Designing a minibinder against a PilT domain protein

How does a small protein hold a surface where oily side chains lie among charged ones? Burying hydrocarbon is usually favorable, but a charge stripped of its water needs a new partner. This site on a PilT protein domain protein from Caldicellulosiruptor poses both problems. Every structure and outcome here is computed rather than measured, with each effect judged by comparing predicted interfaces.

Target sequence: MEKVWVDTNVILRYLLQDHQEFFQKSQKIMLEAEQGKLKLLVAPITIAKVVWTLESFYKVPRKEIADILSAFICSDGIEAEEGDVVLFALKSYKESNVDFIDAYLSHHMAKLRNNKIFTFDKKHFSRLDMEILNTD

Starting binder, 89 residues: MSEKEKKAIEHLVMILSAGSENKEEIIKRLIEADDEEKINIIAEELGISKEKAKKVLEGLKEVAKDESVENDSDIAKKLYKVVAEVEKQ

Predicted structure:
Amino acid sequence: MEKVWVDTNVILRYLLQDHQEFFQKSQKIMLEAEQGKLKLLVAPITIAKVVWTLESFYKVPRKEIADILSAFICSDGIEAEEGDVVLFALKSYKESNVDFIDAYLSHHMAKLRNNKIFTFDKKHFSRLDMEILNTD
Amino acid sequence: MSEKEKKAIEHLVMILSAGSENKEEIIKRLIEADDEEKINIIAEELGISKEKAKKVLEGLKEVAKDESVENDSDIAKKLYKVVAEVEKQ
């Protein structure tokens, strides 16, 4: 089965349905993946770019972004790299009012069994189950 | 209990737990519990009926024994679907 990477814009046109021709092309690709004709690879950085674009440019609420992307990642034919970490990060992003990137980092570090961090942003990281090391 | 089943329990807790609750303690409780107590713990953490919690546990066990499930991403994806399907009922 052929595995093909999907970029940010293909995902955005599919989710937003805001350009008829590009939506129809994206929908065909997603349908072929659902039918098992190919597998669509999605990188964590691509998901991060989708989150940022939906939040900052399209003003989509955090809960809706998290729910839509979690469902997308779990769709048949979609293979998200580090998919467990991405899903847990989307949940934290929805529930804890943290940036998606920080939530992803937290869950990635927990998966590696090392939650220690130096940070100047103690407020953000105190909301994530992490041990902030003293710089003093 | 298999290593895959332990991973499935860990992922279920990650899916179910809100905020900063003591996930490690919940995982330990689930690993050590028999099936009836597992159902009670799941019902409490999800806020769902024991009948639905029983279905979640059955799905977790199916994921744990599914030989096509080969990595952490597969486990999380399948468990997400199990929980979502049970909540629709």

On the binder's first helix, H11 rests against target D84 and F88, and M14 against target F88. In the next loop, the backbone of S17 hydrogen-bonds to target K91. The fifth helix presents D72, S73, A76, K77, Y80 and K81. Each step mutates the parent, the best binder so far, and residues belong to the binder unless marked as the target's.

Step 1. Q: After I15->D/S73->G/A76->I, how well is this binder predicted to bind? A: Probably far less well than before. No reliable complex emerges. In the parent, I15 grazes target F88 and K91, S73 hydrogen-bonds to the backbone of target G83, and A76 meets target D84. A charge beside an aromatic ring, a lost hydroxyl and a branched side chain in a helix could each be costly.

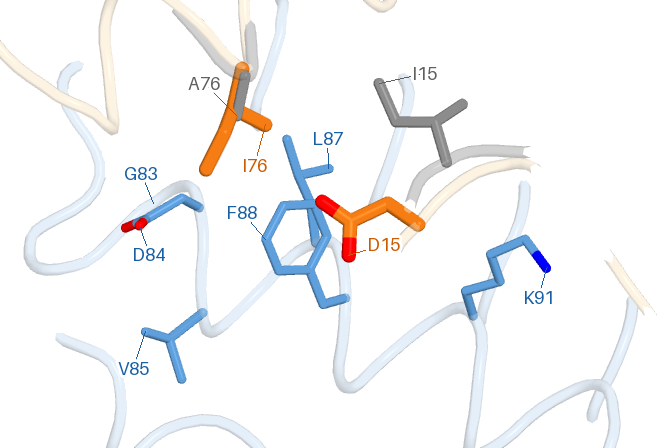
I15->D and A76->I are laid onto the parent's pose near target D84, L87 and F88, with old side chains gray, new ones orange and target residues blue. Only one of the repeated predictions is pictured each time, with dashes for its possible hydrogen bonds; the text goes by what most predictions agree on, which may be fewer bonds.

Step 2. Q: Does I15->V/K77->Q/K81->H reduce the predicted hold on the target? A: Yes, greatly. The variant cannot be placed with confidence. Both parent lysines lie against target C74 and hydrogen-bond to the target backbone, and K81 forms a salt bridge with target D76. Shorter, largely neutral replacements may serve this acidic stretch poorly, though valine could share the blame.

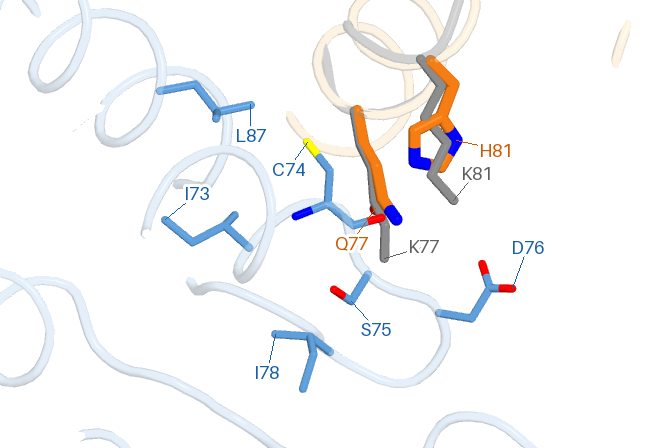
K77->Q and K81->H are laid onto the parent's pose near target C74, D76 and I78.

Step 3. Q: Up, down or flat: where does I15->E/S17->L/D72->Q send predicted binding? A: Far down. There is no dependable pose to inspect. Position 15 again receives an acid near target F88, the loop touching target K91 gains a greasy side chain, and position 72 loses the charge that pairs with target K111. We cannot separate these effects.

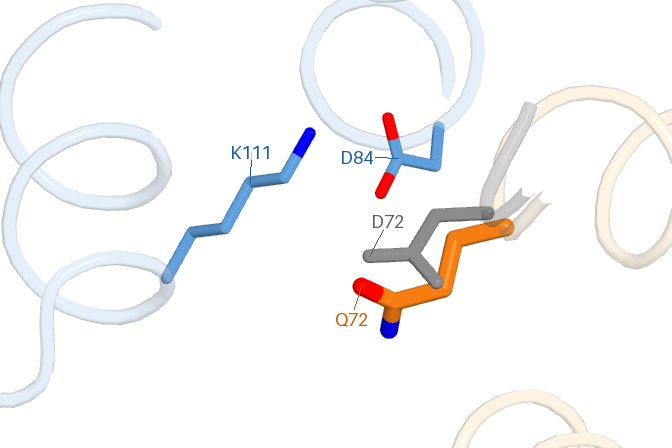
D72->Q is shown with target D84 and K111.

Step 4. Q: Is I15->L/D72->Y/A76->S expected to strengthen, weaken or preserve binding? A: Roughly preserve it, by this estimate. L15 settles against target L87 and F88, S76 stays against target D84, and S73 gains hydrogen bonds to that aspartate. However, Y72 gives up the salt bridge to target K111, and S17 loses its bond to target K91. Gains and losses may cancel. The starting design remains the parent.

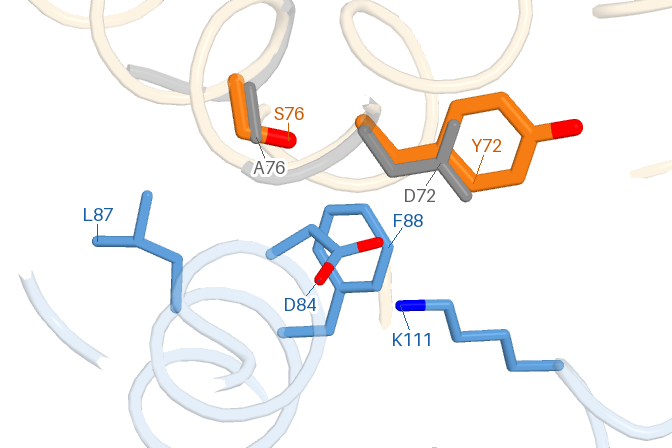
D72->Y and A76->S are shown with target D84, L87, F88 and K111.

Step 5. Q: Does A18->Q/D72->K/K77->Y weaken or strengthen the modelled grip? A: It weakens it severely. No trustworthy arrangement is found. Lysine at 72 could relieve repulsion from target D84, but might repel target K111 instead. Tyrosine at 77 lacks the flexible amine suited to the backbone of target S75 and I78. A18 only brushes target E95 in the parent, so its part is unclear.

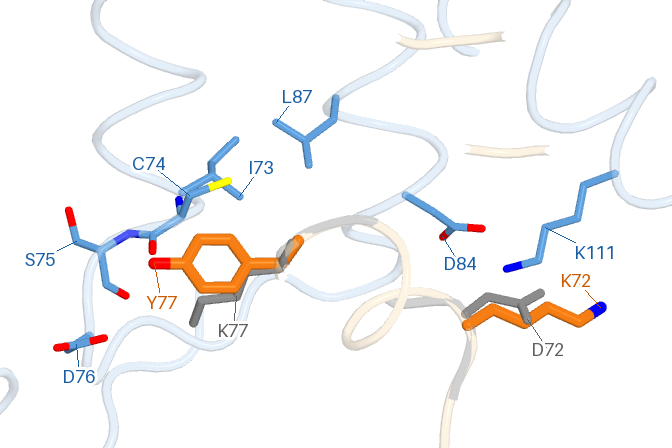
K77->Y and D72->K are laid onto the parent's pose near target C74, S75, D84 and K111.

Step 6. Q: Suppose H11->Y is introduced. Is binding predicted to drop? A: No, it is predicted to rise. Tyrosine keeps histidine's packing against target D84 and F88 and adds a hydrogen bond to the aspartate. S73 also bonds to target D84, while D72 loses its salt bridge to target K111. This lone mutation earns the credit, probably because a ring tipped with a hydroxyl suits an aromatic neighbor and an acidic one together. The variant becomes the parent.

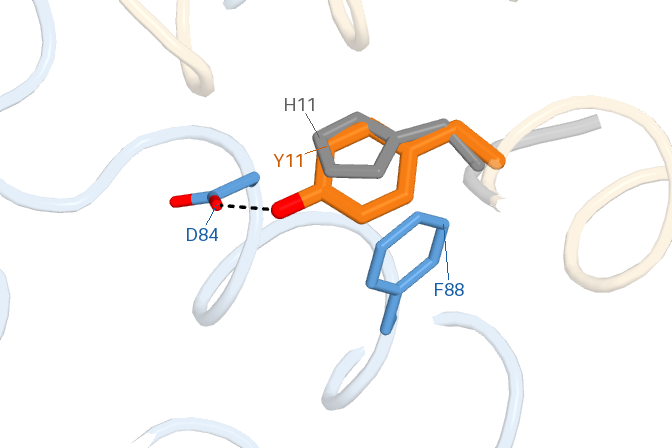
H11->Y is shown with target D84 and F88.

Step 7. Q: After E5->L/L16->F/A76->Y, how well is the binder expected to bind? A: Probably better than before. Where alanine meets only target D84, Y76 spreads across target C74, G83, D84 and L87. I15 now presses on target L87 and F88, and S73 trades its bonds to the target backbone for one to target E79. L5 makes no lasting contact and F16 only skims target K91, so Y76 is the likeliest cause, though it is not isolated. All three mutations carry forward.

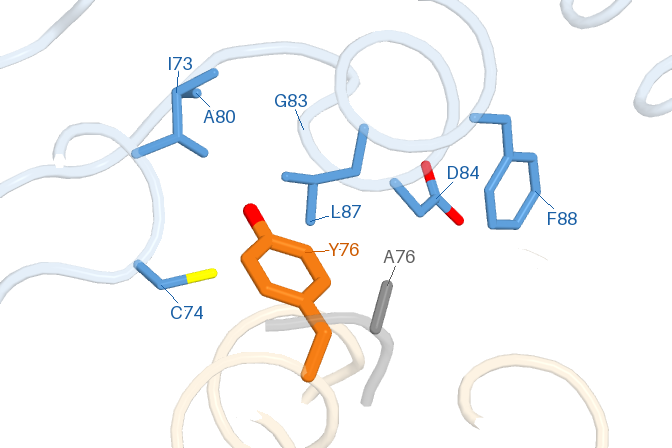
A76->Y is shown with target C74, G83, D84 and L87.

Step 8. Q: Does A18->R/D72->N/K77->G reduce the computed hold? A: Yes, the hold is reduced. G77 gives up a salt bridge to target E79, a hydrogen bond to the backbone of target I78 and most of the packing against target C74. S73 also lets go of target E79, while R18 and N72 make only glancing contact. The missing lysine seems the best explanation.

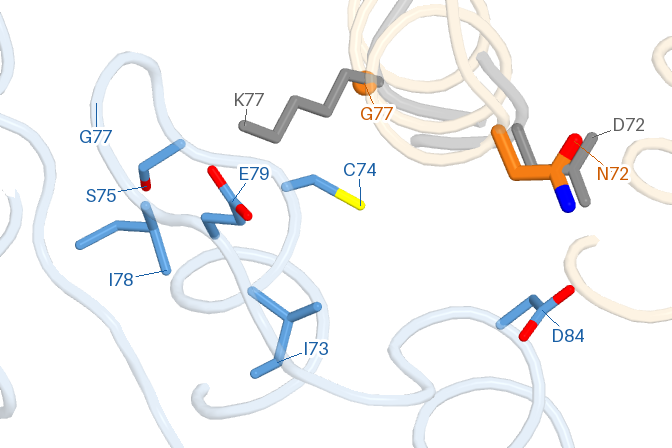
K77->G and D72->N are shown with target C74, I78, E79 and D84.

Step 9. Q: Up, down or flat: what is the binding prediction for Y11->N/I15->V/K65->E? A: Sharply down. Without a credible pose, we reason from the parent, where Y11 and I15 both cover target F88 and K65 has no stable target partner. Shrinking both packing residues plausibly leaves that hydrophobic patch poorly covered.

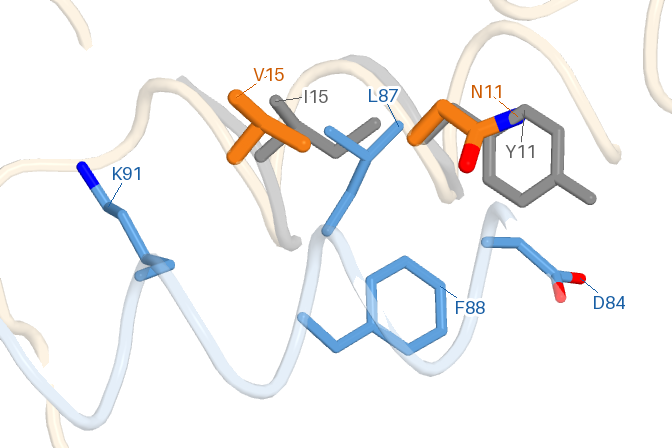
I15->V and Y11->N are laid onto the parent's pose near target D84, L87 and F88.

Step 10. Q: Is Y11->R/E70->K/S73->Y predicted to strengthen, weaken or preserve binding? A: Weaken it greatly. Arginine might seem a natural partner for target D84, yet R11 makes no steady contact, and neither does K70. Y73 bonds to the backbone of target I73 and A80, but Y76 leaves target C74 and G83, and K77 loses its salt bridge to target E79. The new hydrogen bonds apparently cannot pay for what is lost.

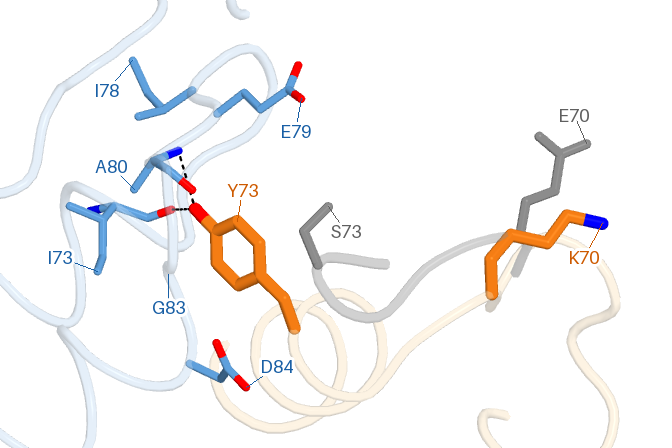
S73->Y and E70->K are shown with target I73, E79, A80 and G83.

Step 11. Q: Does Y11->G/E45->K/Y76->A weaken or strengthen the predicted grip? A: It weakens it. G11 scarcely reaches target F88, A76 touches only target D84, and K45 has no regular partner. S73 switches back to target G83 and D84, and K77 loses its pairing with target E79. This supports the value of the tyrosines without telling us which matters more.

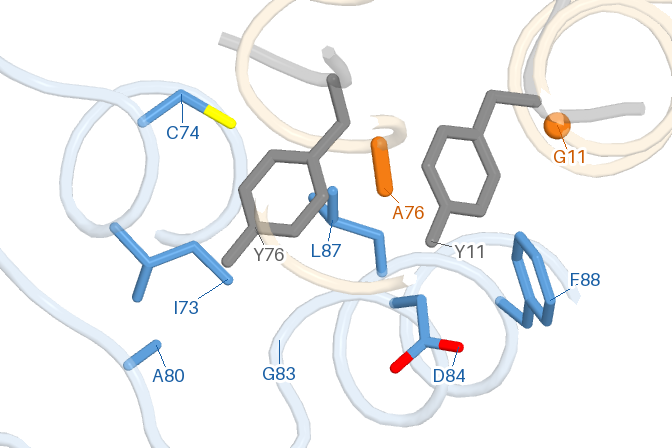
Y76->A and Y11->G are shown with target C74, D84, L87 and F88.

Step 12. Q: Assume V13->I/A18->P/K50->S is introduced. Is binding predicted to drop? A: No, it is predicted to rise. P18 only brushes target K91 and E95, as alanine does, and neither I13 nor S50 engages the target. The new contact is next door, where the backbone of G19 hydrogen-bonds to target K91. Proline restricts backbone rotation and may hold the loop in a useful shape, though the other mutations could contribute. All three join the parent.

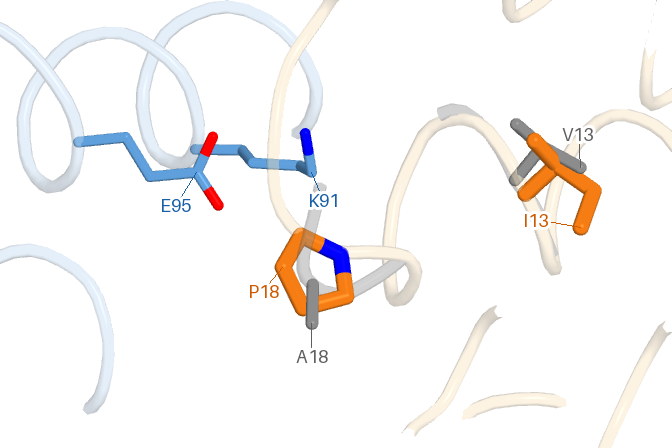
A18->P and V13->I are shown with target K91 and E95.

Step 13. Q: After K6->A/G19->K/I27->P, how well is the binder predicted to bind? A: Probably less well than before. K19 loses the backbone hydrogen bonds that glycine makes to target K91 and E95, and Y80 parts from target S70. The loop may need a bend that glycine adopts easily. Positions 6 and 27 make no lasting target contact, but proline could also distort the second helix.

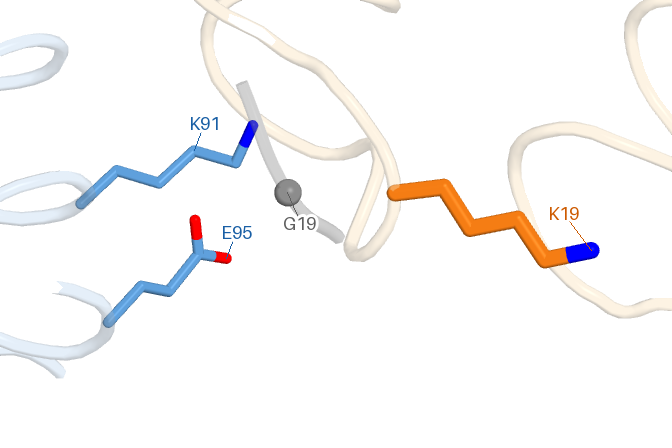
G19->K is shown with target K91 and E95.

Step 14. Q: Does Y11->H/I15->M/K23->E reduce the modelled hold? A: Yes, by a wide margin. The pose becomes uncertain. Histidine reverses step 6, presumably forfeiting the hydrogen bond to target D84. Methionine may also fit target L87 and F88 differently from isoleucine, and any attraction between E23 and target K91 seems insufficient to compensate.

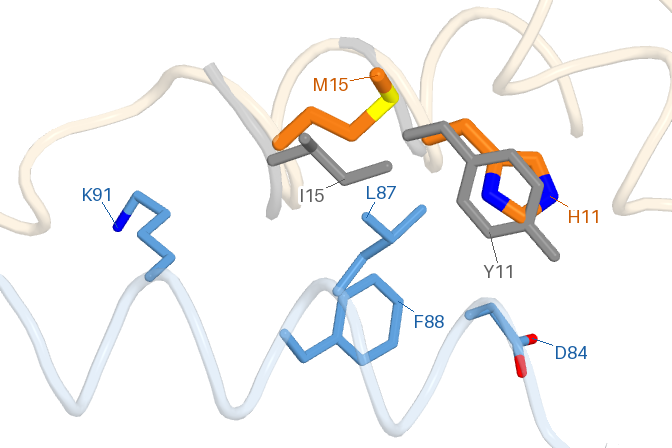
I15->M and Y11->H are laid onto the parent's pose near target D84, L87 and F88.

Step 15. Q: Up, down or flat: how does S17->I affect computed binding? A: Down. The backbone hydrogen bond to target K91 survives, so the contacts do not explain the result. Perhaps a bulky, branched side chain suits this loop less well than serine.

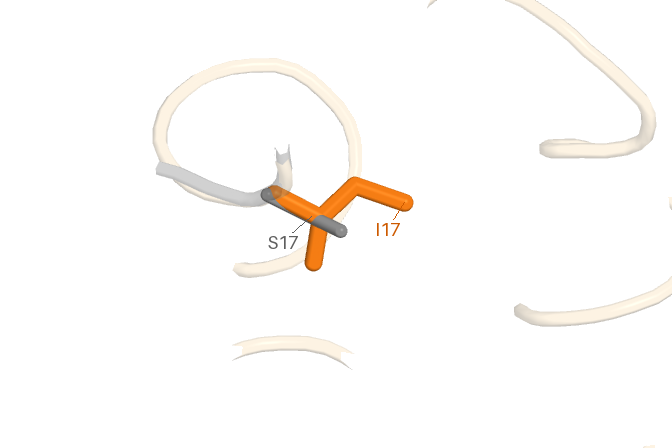
S17->I is shown with no target residue near enough to draw.

Step 16. Q: Is K61->E expected to strengthen, weaken or preserve binding? A: Roughly preserve it, by this estimate. Neither residue at this fourth-helix position steadily touches the target, which may be why reversing the charge matters so little. The parent keeps K61.

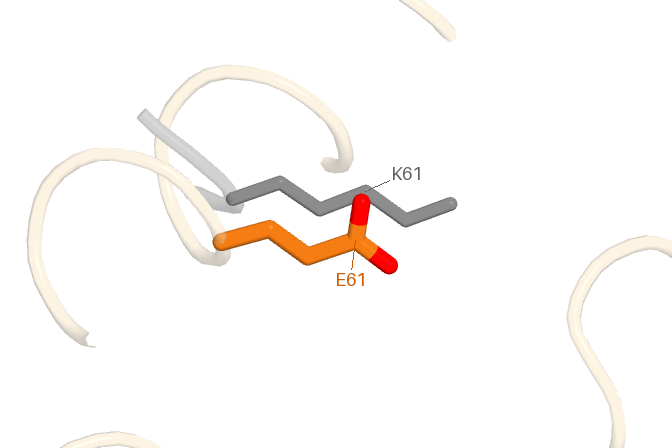
K61->E is shown with no target residue in drawing range.

Step 17. Q: Does P18->L/Y80->R/K81->N weaken or strengthen the predicted grip? A: It weakens it drastically. No convincing complex is modelled. In the parent, Y80 lies across target S70, A71 and C74, small residues that a flat ring can cover, and K81 pairs with target D76. Losing the ring, that salt bridge or the loop's proline could each do harm.

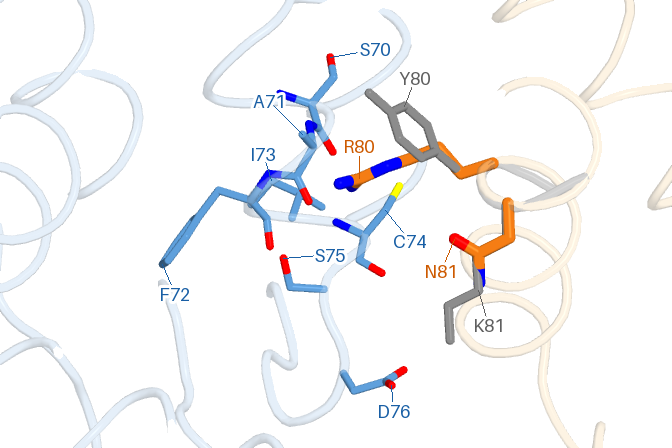
Y80->R and K81->N are laid onto the parent's pose near target S70, A71, C74 and D76.

Step 18. Q: Suppose K6->A/E10->K/A84->K is introduced. Is binding predicted to drop? A: No, it is predicted to rise. None of these positions holds a target contact before or after, so the contacts offer no explanation. Extra positive charge might complement the site's acids, or the helices might be steadier. The variant becomes the parent.

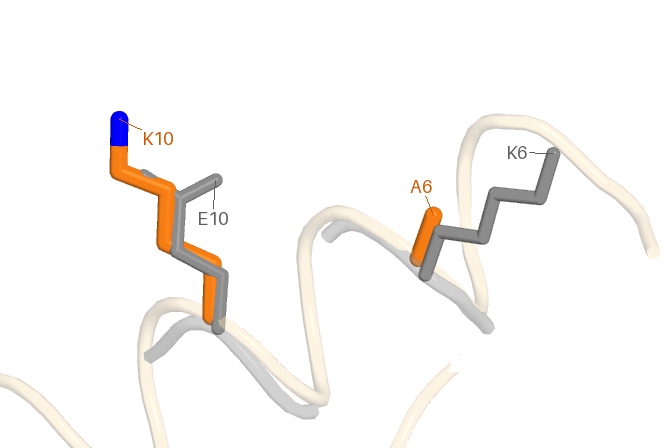
E10->K and K6->A are shown with no target residue close enough to draw.

Step 19. Q: After S20->L/S73->P/K77->G, how well is the binder expected to bind? A: Probably far less well than before. Its placement is unreliable. In the parent, S20 has no settled target contact, but S73 and K77 both engage target E79. Proline and glycine cannot supply those side-chain interactions and may also unsettle the fifth helix. The parent stands.

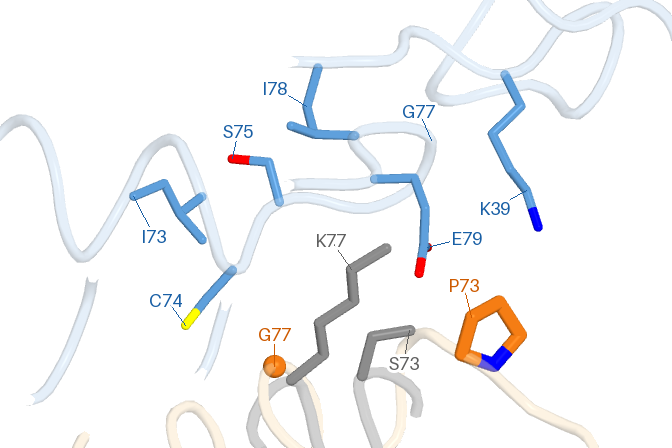
K77->G and S73->P are laid onto the parent's pose near target C74, I78 and E79.

The best design comes from step 18 and carries E5->L/K6->A/E10->K/H11->Y/V13->I/L16->F/A18->P/K50->S/A76->Y/A84->K. It is predicted to bind far better than the start, with a confidently modelled interface.

Final sequence: MSEKLAKAIKYLIMIFSPGSENKEEIIKRLIEADDEEKINIIAEELGISSEKAKKVLEGLKEVAKDESVENDSDIYKKLYKVVKEVEKQ

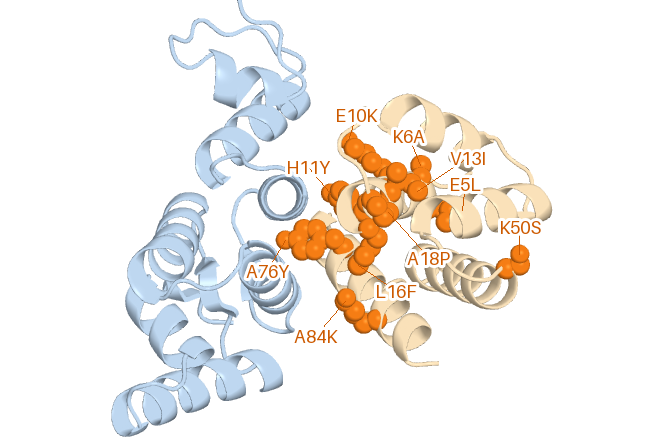
The whole final complex shows the target in pale blue and the binder in pale orange, with side chains that differ from the start as orange spheres.

What, then, does this target want? On the first helix, the predictions favor tyrosine at 11 to meet target D84 and F88, with hydrophobic M14 and I15 covering the patch around target L87 and F88. Leucine at 15 also appears tolerable. In the loop they favor S17, P18 and G19, a stretch whose backbone bonds to target K91 and E95.

On the fifth helix, they favor tyrosines at 76 and 80 around target C74, a small hydrogen-bonding serine at 73, and lysine at 77 to reach target E79 and the backbone of target I78. The salt bridge from D72 to target K111 seems dispensable.

The predictions argue against isoleucine at 17. More tentatively, because these mutations come in groups, they disfavor acids or valine at 15, lysine at 19, and replacing S73, K77 or any of the interface tyrosines.